The starting design was a nanobody directed at BolA-like protein 3, and the model could not place it on that target with any confidence. All structures here were predicted, and the verdicts on binding were computed from their interfaces rather than measured.

Target: MSTSCTCIGCISPLQRCLSTQTDGEVRIAKVLREKFPSASSLKVTDISGGCGAMYEIHIESSEFQGKKTVQQHQLVNQALKEEIQGMHGLRIFTGVPNQ

Starting design: QVQLQESGGGLVQAGGSLRLSCAASGSLFSNYYMGWYRQAPGKEREFVAGINHFGLTLYADSVKGRFTISRDNAKNTVYLQMNSLKPEDTAVYYCAVRESKDEVYYFNFNDDMQYWGQGTQVTVSS

Predicted complex (target, then binder):
């Protein structure tokens, strides 16, 4: 039986300063910025207590214009296809910039 | 409370096919993610395939191109069509569910599933 993906070795991830990002958050944001260079808004948050198991992504890009939500999320998933191998999941919020 | 009942397991020769079913009953949310997992003797349970309430699917690399997950929302049932079966596919297959939100995609997500079935044995002989 597979062991729990409880945050192994992460004793106090919540002691970090609010402005401090985890290495995983920085890496994922870099990949998304490269794949969506015209994104008007991008935020990546580790929602697994710093263990890198789950990330929440908010991204607004003109590349999403004219696409259904499922299609927008598929673009994000495809952009992160290598990174998701080490994750349990993603929460994805997409939007189109005003104008 | 959600209860899950797997069916469709059995003995099959290599190269053959089986279709597993998982019927969910009880107090289901309309937006649930369902996954298939498997565990061979002496090994850890591993992710096989998952499908969210939008119908988006994910597969373990070891089964891509051979297995297909699908769902029938009217029956609260999810299926795993297993083609081109190999002896290394021999395992107990479990279905599991979790409440899914529109924005969430699960991958290898053993630890956060909410309800598990009892499992169904799949044996692939050479």
């Amino acid at each position: 039986m597979s062991t729990s993906c409880t945050c192994i070795g992460c004793i106090s991830p919540l002691q970090r300063c609010l402005s401090t990002q985890t290495d995983g958050e920085v890496r994922i944001a870099k990949v998304l910025r490269e794949k969506f260079p015209s994104a008007s808004s991008l935020k990546v948050t580790d929602i697994s207590g710093g263990c890198g198991a789950m990330y929440e992504i908010h991204i607004e890009s003109s590349e999403f214009q004219g696409k259904k939500t499922v299609q927008q999320h598929q673009l994000v998933n495809q952009a992160l296809k290598e990174e998701i191998q080490g994750m349990h999941g993603l929460r994805i919020f997409t939007g189109v910039p005003n104008q | 409370q959600v209860q899950l009942q797997e069916s469709g397991g059995g003995l099959v020769q290599a190269g053959g096919s089986l279709r597993l079913s998982c019927a969910a009953s009880g107090s289901l949310f309309s937006n649930y993610y369902m996954g298939w997992y498997r565990q061979a003797p002496g090994k850890e349970r591993e992710f096989v395939a998952g499908i969210n309430h939008f119908g988006l699917t994910l597969y373990a690399d070891s089964v891509k191109g051979r297995f297909t997950i699908s769902r029938d929302n009217a029956k609260n049932t999810v299926y795993l069509q297993m083609n081109s079966l190999k002896p290394e596919d021999t395992a107990v297959y479990y279905c599991a569910v979790r409440e899914s939100k529109d924005e969430v995609y699960y991958f290898n997500f053993n630890d956060d599933m909410q309800y598990w079935g009892q499992g169904t044995q799949v044996t692939v002989s050479s």

Residues were numbered sequentially along each chain, without an antibody numbering scheme. Each mutant carried one edit to the binder and was compared with the parent sequence, meaning the best design up to that point.

After Y105H, in CDR3, predicted binding moved neither up nor down. Histidine kept a flat, polar ring at this position, but neither design had a dependable pose, so there were no contacts to compare. The starting design remained the parent sequence.

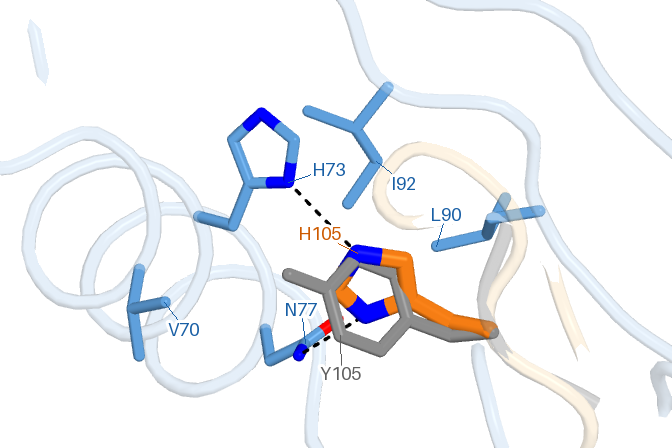
Y105H, with the old side chain in gray, the new one in orange, and target residues V70, H73, N77, L90 and I92 in blue. Here and below, any dashes link polar atoms that lie close in one sampled model; some don't hold up in repeat predictions, and the text doesn't count them.

Y105N seemed, in the model, to diminish affinity, and was not kept. Asparagine could still form hydrogen bonds but offered much less surface than tyrosine. The missing ring may have mattered, although the binder's placement was still too uncertain to show how.

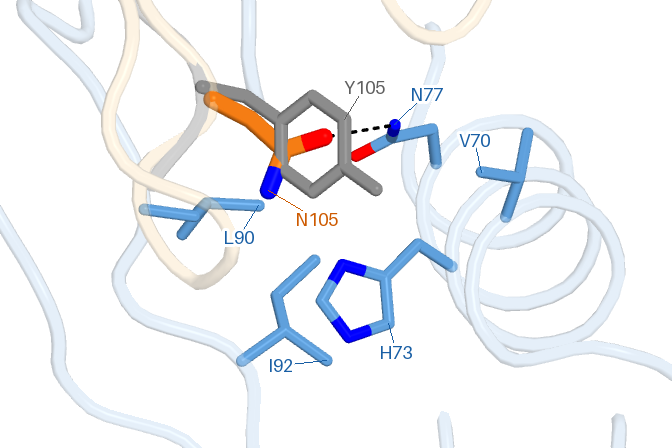
Y105N with target residues V70, H73, N77, L90 and I92.

The predicted effect of Y105P on binding was detrimental. Proline removed the aromatic ring and the backbone NH, and restricted how the loop could bend. Any of these could have been costly, and with no settled pose they could not be told apart. Y105 stayed.

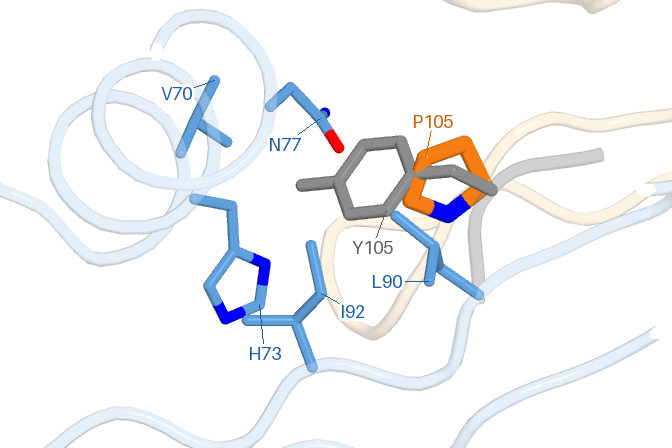
Y105P with target residues V70, H73, N77, L90 and I92.

For the L56I mutant, in CDR2, the interface was predicted to bind better, and this became the parent sequence. The binder now took a definite pose, with I56 resting against the target's N77, K81 and I84. Isoleucine is the same size as leucine but branches closer to the backbone, which may have suited this surface or steadied the loop. In the same pose, CDR3 formed backbone hydrogen bonds along the target's H88 to L90 stretch.

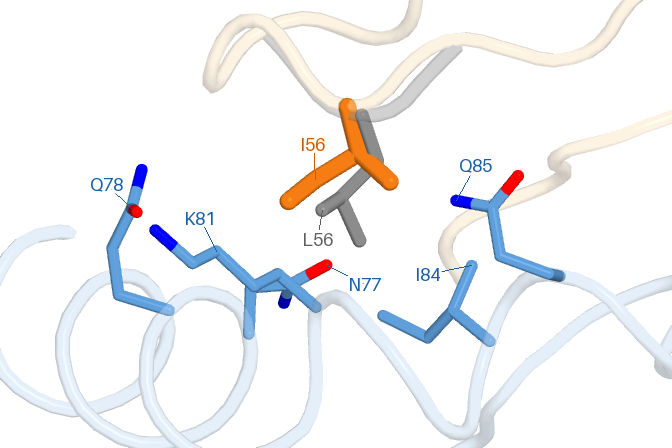
L56I with target residues N77, Q78, K81, I84 and Q85, the old binder laid onto the new pose.

With F107L in place, predicted binding was weaker than for the parent sequence. In CDR3, F107 had nestled among the target's I84, M87, H88, G89 and L90, where a helix leads through a loop into a strand, and its backbone had hydrogen-bonded to that of H88. The leucine mutant had no reliable pose and was dropped. Hydrophobicity alone was apparently not enough here.

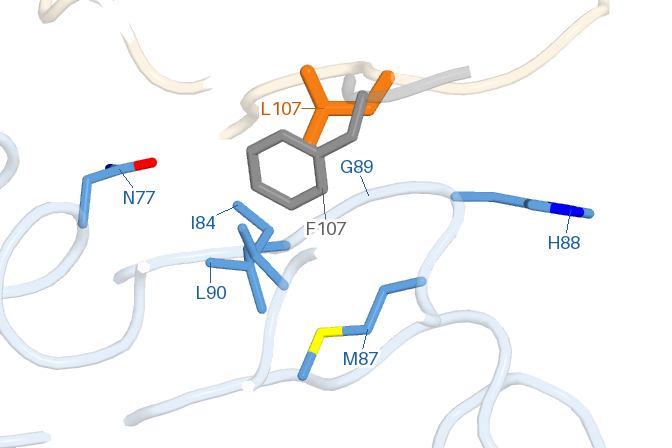
F107L with target residues N77, I84, M87, H88, G89 and L90.

After F107K, modelled binding moved downward, and the placement again became uncertain. Lysine put a flexible, charged chain where a ring had met the target's nonpolar I84, M87 and L90. It probably filled that space poorly and would have been costly to bury. F107 was retained.

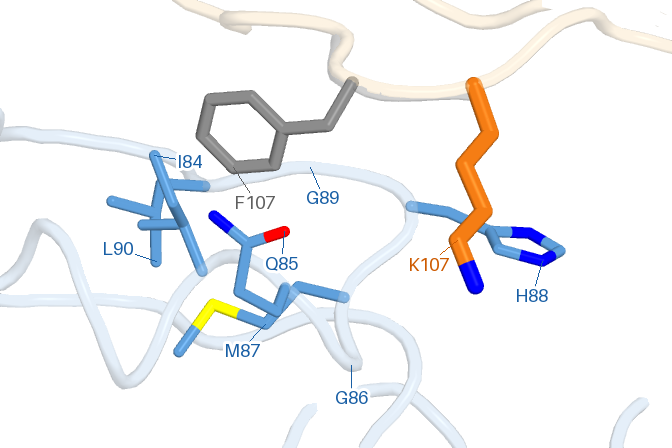
F107K with target residues I84, Q85, G86, M87, H88, G89 and L90.

Y106E seemed to diminish predicted affinity sharply and was discarded. The binder's Y106 had only grazed the target's H88 and G89, yet the glutamate mutant could not be docked with confidence. Such light contacts did not explain the loss. The tyrosine may have helped to shape CDR3, or a negative charge may have been unwelcome there.

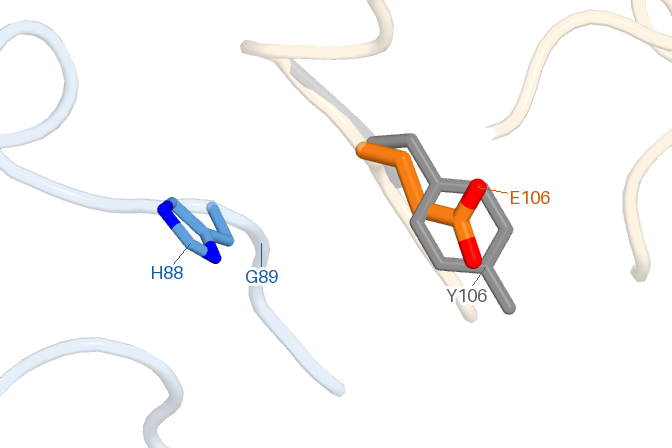
Y106E with target residues H88 and G89.

The computed effect of F107Y on binding was neutral. Tyrosine kept phenylalanine's contacts with the target's I84, M87, H88, G89 and L90, including the backbone bond to H88, and added a hydrogen bond to the target's N77. The binder's N108 also gained a backbone bond to H88. The shared six-membered ring seemed to be what counted, since the new bonds brought no clear gain. The parent sequence kept F107.

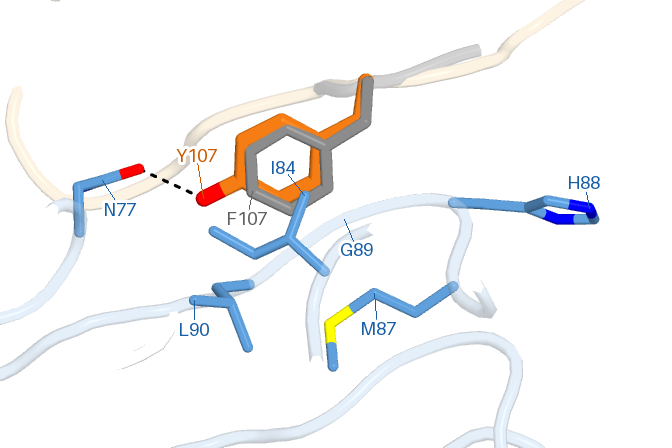
F107Y with target residues N77, I84, M87, H88, G89 and L90.

For the I56E mutant, the interface was predicted to bind worse. Where isoleucine had sat snugly against the target's N77, K81 and I84, glutamate only skimmed Q74, N77 and Q78, and made no salt bridge to K81. The binder's N52 also lost its hydrogen bond to N77. Close nonpolar contact appeared more useful here than a charge, and I56 stayed.

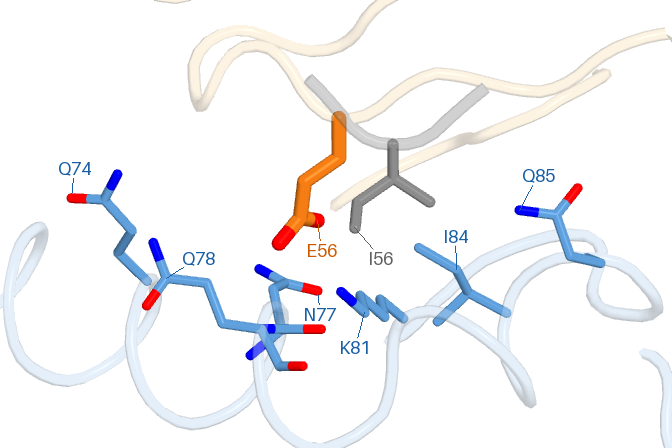
I56E with target residues Q74, N77, Q78, K81, I84 and Q85.

With Y105M in place, predicted binding was far weaker than for the parent sequence. The binder's Y105 had lain against the target's helical H73 and strand residue I92, with a hydrogen bond to H73 and a backbone bond to L90. Methionine left the pose unresolved and was not kept. It supplied nonpolar bulk, but probably could not replace a rigid ring with a polar tip.

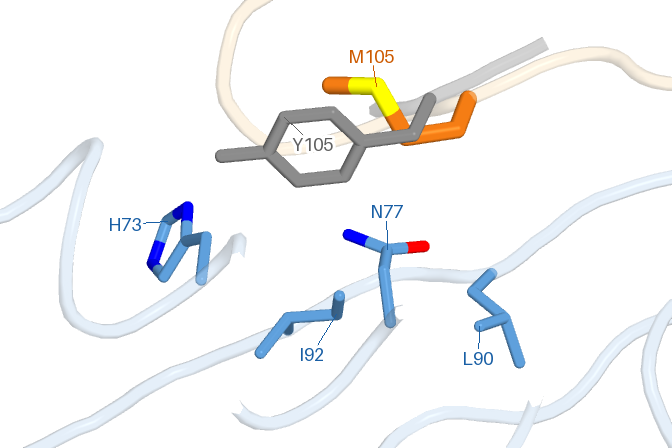
Y105M with target residues H73, N77, L90 and I92.

After Y105W, modelled binding moved steeply downward, so Y105 stayed. No trustworthy pose remained in place of tyrosine's contacts with the target's H73, L90 and I92. Tryptophan is aromatic too, but its double ring may have been too wide for the space between helix and strand, and it lacks the hydroxyl.

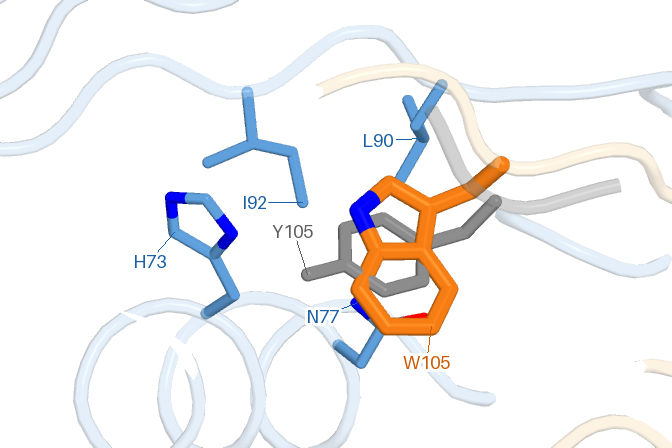
Y105W with target residues H73, N77, L90 and I92, the mutant laid onto the parent sequence's pose.

F54L, in CDR2, seemed to enhance predicted affinity greatly, and it joined L56I in the parent sequence. F54 had spread across the target's helix at V70, H73, Q74 and N77, whereas L54 met only Q74. The binder's N52 lost its hydrogen bond to N77, and its K101 came close to the target's like-charged R91. These changes did not account for the gain. One possibility was that the smaller side chain let the rest of the binder seat more comfortably.

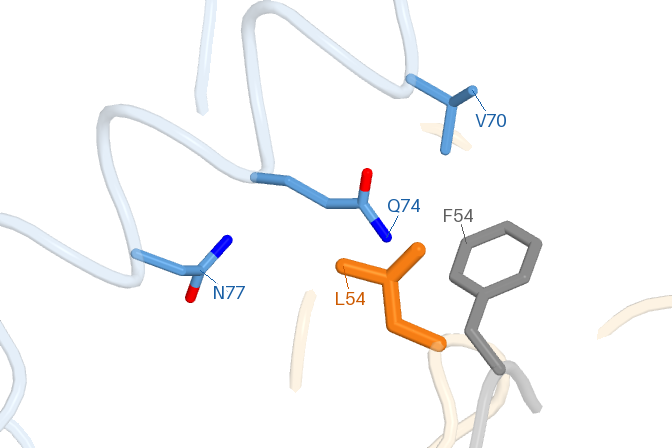
F54L with target residues V70, Q74 and N77, the old binder laid onto the new pose.

The predicted effect of F107H on binding was strongly detrimental. In the new parent sequence, F107 still lay against the target's I84, M87, G89 and L90 and held the backbone bond to H88. With histidine, the model lost confidence in the pose. A smaller, more polar ring was presumably a poor match for this nonpolar patch, and the edit was dropped.

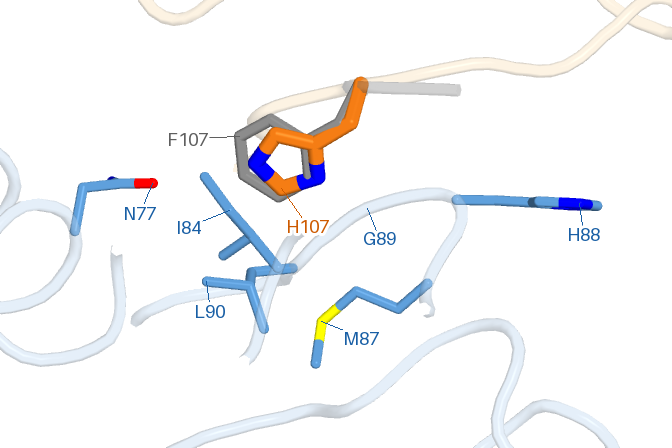
F107H with target residues N77, I84, M87, H88, G89 and L90.

For the N108M mutant, the interface was predicted to bind far worse. The binder's N108 had made only glancing contact with the target's loop residues M87 and H88, but the methionine mutant had no dependable placement. The contacts gave little explanation, though a small polar residue may have helped CDR3 hold its shape. N108 stayed.

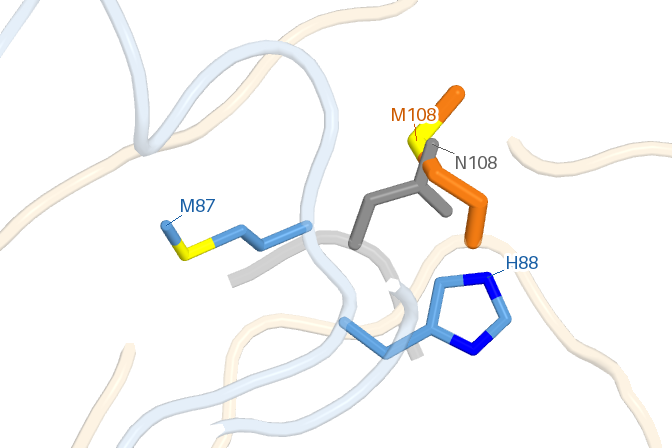
N108M with target residues M87 and H88, the mutant laid onto the parent sequence's pose.

With E103L in place, predicted binding was far weaker than for the parent sequence. In CDR3, E103 had lain against R91 and F93 of the target's strand and formed a salt bridge with R91. Leucine kept the backbone bond to the target's I92 and touched H73, I92 and F93, but gave up R91. The binder's K101 was no longer close to R91 either, yet that relief did not rescue the mutant. Losing the acidic partner for R91 was the likeliest cost, and E103 was retained.

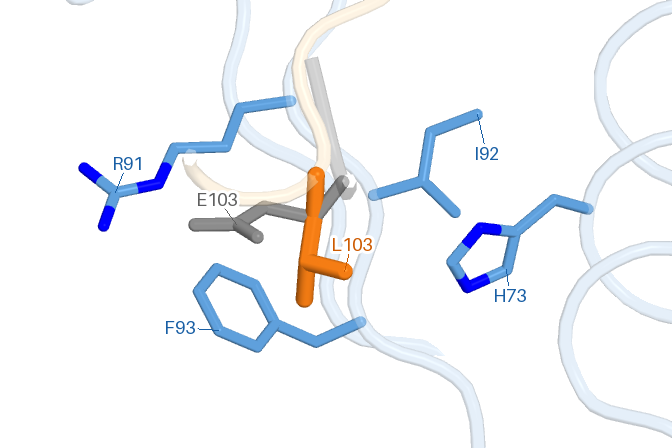
E103L with target residues H73, R91, I92 and F93.

After N108Y, modelled binding moved sharply downward, and the edit was not kept. Asparagine's light touch on the target's M87 and H88 gave way to an uncertain pose. Together with the methionine result, this suggested that the position tolerated larger, more hydrophobic side chains poorly.

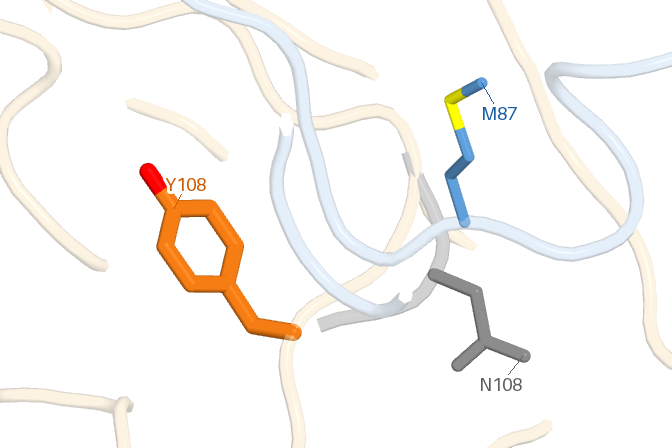
N108Y with target residue M87, the mutant laid onto the parent sequence's pose.

F107R seemed, in the model, to diminish affinity severely. Instead of taking phenylalanine's place against the target's I84 and L90, arginine merely brushed Q85, G86, M87 and H88, and the binder shifted. Its V104 now formed a backbone bond with L90, while its Y106 met I84 and hydrogen-bonded to N77. Its E103 lost the backbone bond to I92 and the contact with F93, and its K101 left R91. CDR3 appeared to have slipped along the strand, with Y106 partly standing in for the missing ring. The edit was rejected.

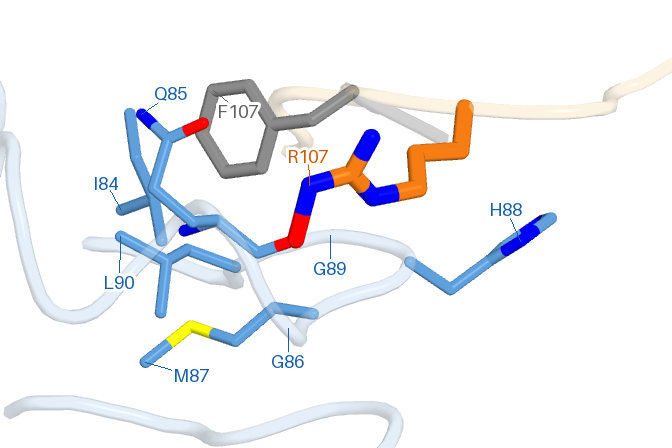
F107R with target residues I84, Q85, G86, M87, H88, G89 and L90.

The computed effect of Y105T on binding was strongly detrimental, and no firm pose emerged. Threonine has a hydroxyl, but was probably too short to reach the target's H73 or cover I92 as tyrosine had. Y105 was kept again.

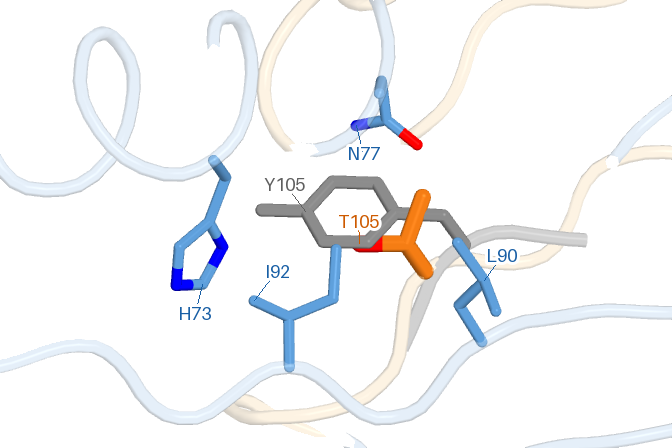
Y105T with target residues H73, N77, L90 and I92.

For the S30R mutant, in CDR1, the interface was predicted to bind better, and the edit was carried forward. Neither serine nor arginine made a lasting contact with the target. The binder's K101 no longer sat close to the target's R91, which may have eased repulsion. That had also happened in the poorer E103L and F107R mutants, however, so the contacts left the gain largely unexplained.

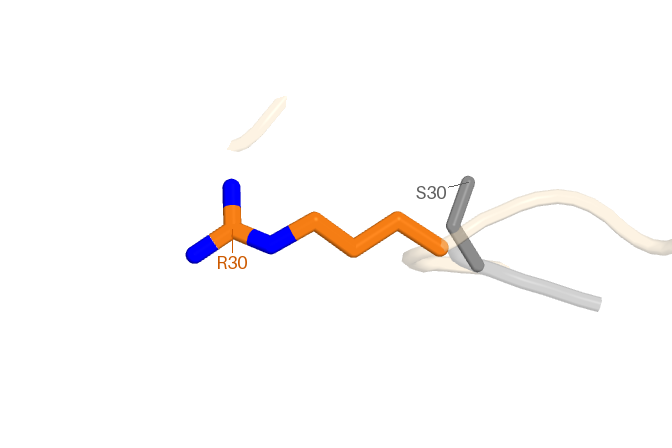
S30R, with no target residue close enough to be drawn.

The best design overall combined L56I, F54L and S30R. It had a confidently modelled interface and was predicted to bind far better than the starting design.

Final design: QVQLQESGGGLVQAGGSLRLSCAASGSLFRNYYMGWYRQAPGKEREFVAGINHLGITLYADSVKGRFTISRDNAKNTVYLQMNSLKPEDTAVYYCAVRESKDEVYYFNFNDDMQYWGQGTQVTVSS

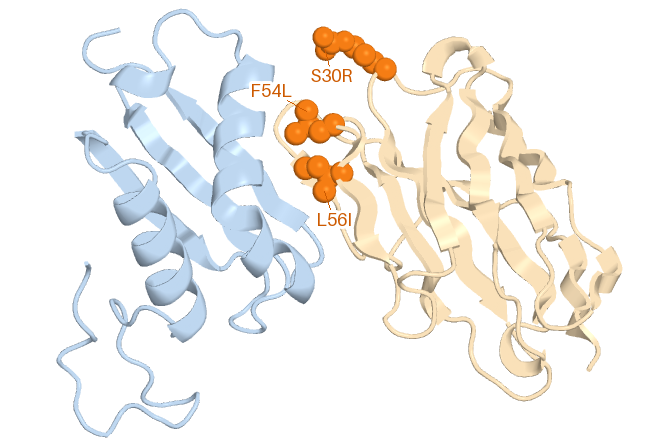
The final complex, with the target in pale blue, the binder in pale orange, and side chains that differ from the start as orange spheres.

For this target, the predictions favored a CDR3 laid along the exposed strand and the loop before it. In the final design, the binder's E103, Y105, F107 and N108 formed backbone hydrogen bonds with the target's I92, L90, H88 and M87, respectively, and its V104 leaned on R91. Position 105 did best with tyrosine, which bridged the target's H73 and I92. Histidine had matched it only before any pose was established. Position 107 called for phenylalanine or tyrosine against the target's I84, M87 and L90. Glutamate was preferred to leucine at 103, beside the target's R91 and F93, although the salt bridge was not seen in the final model.

On the helical side, the predictions favored medium-sized aliphatic residues in CDR2: L54 against the target's Q74, I56 against N77, and the unedited L58 against I84 and Q85. Arginine at binder position 30 was also favored, apparently indirectly. The models argued against glutamate at 56 or 106, a bulky ring at 54, small, flexible or oversized replacements at 105, leucine, histidine or a positive charge at 107, and large side chains at 108. Even the lightly engaged Y106 and N108 were best left as they were.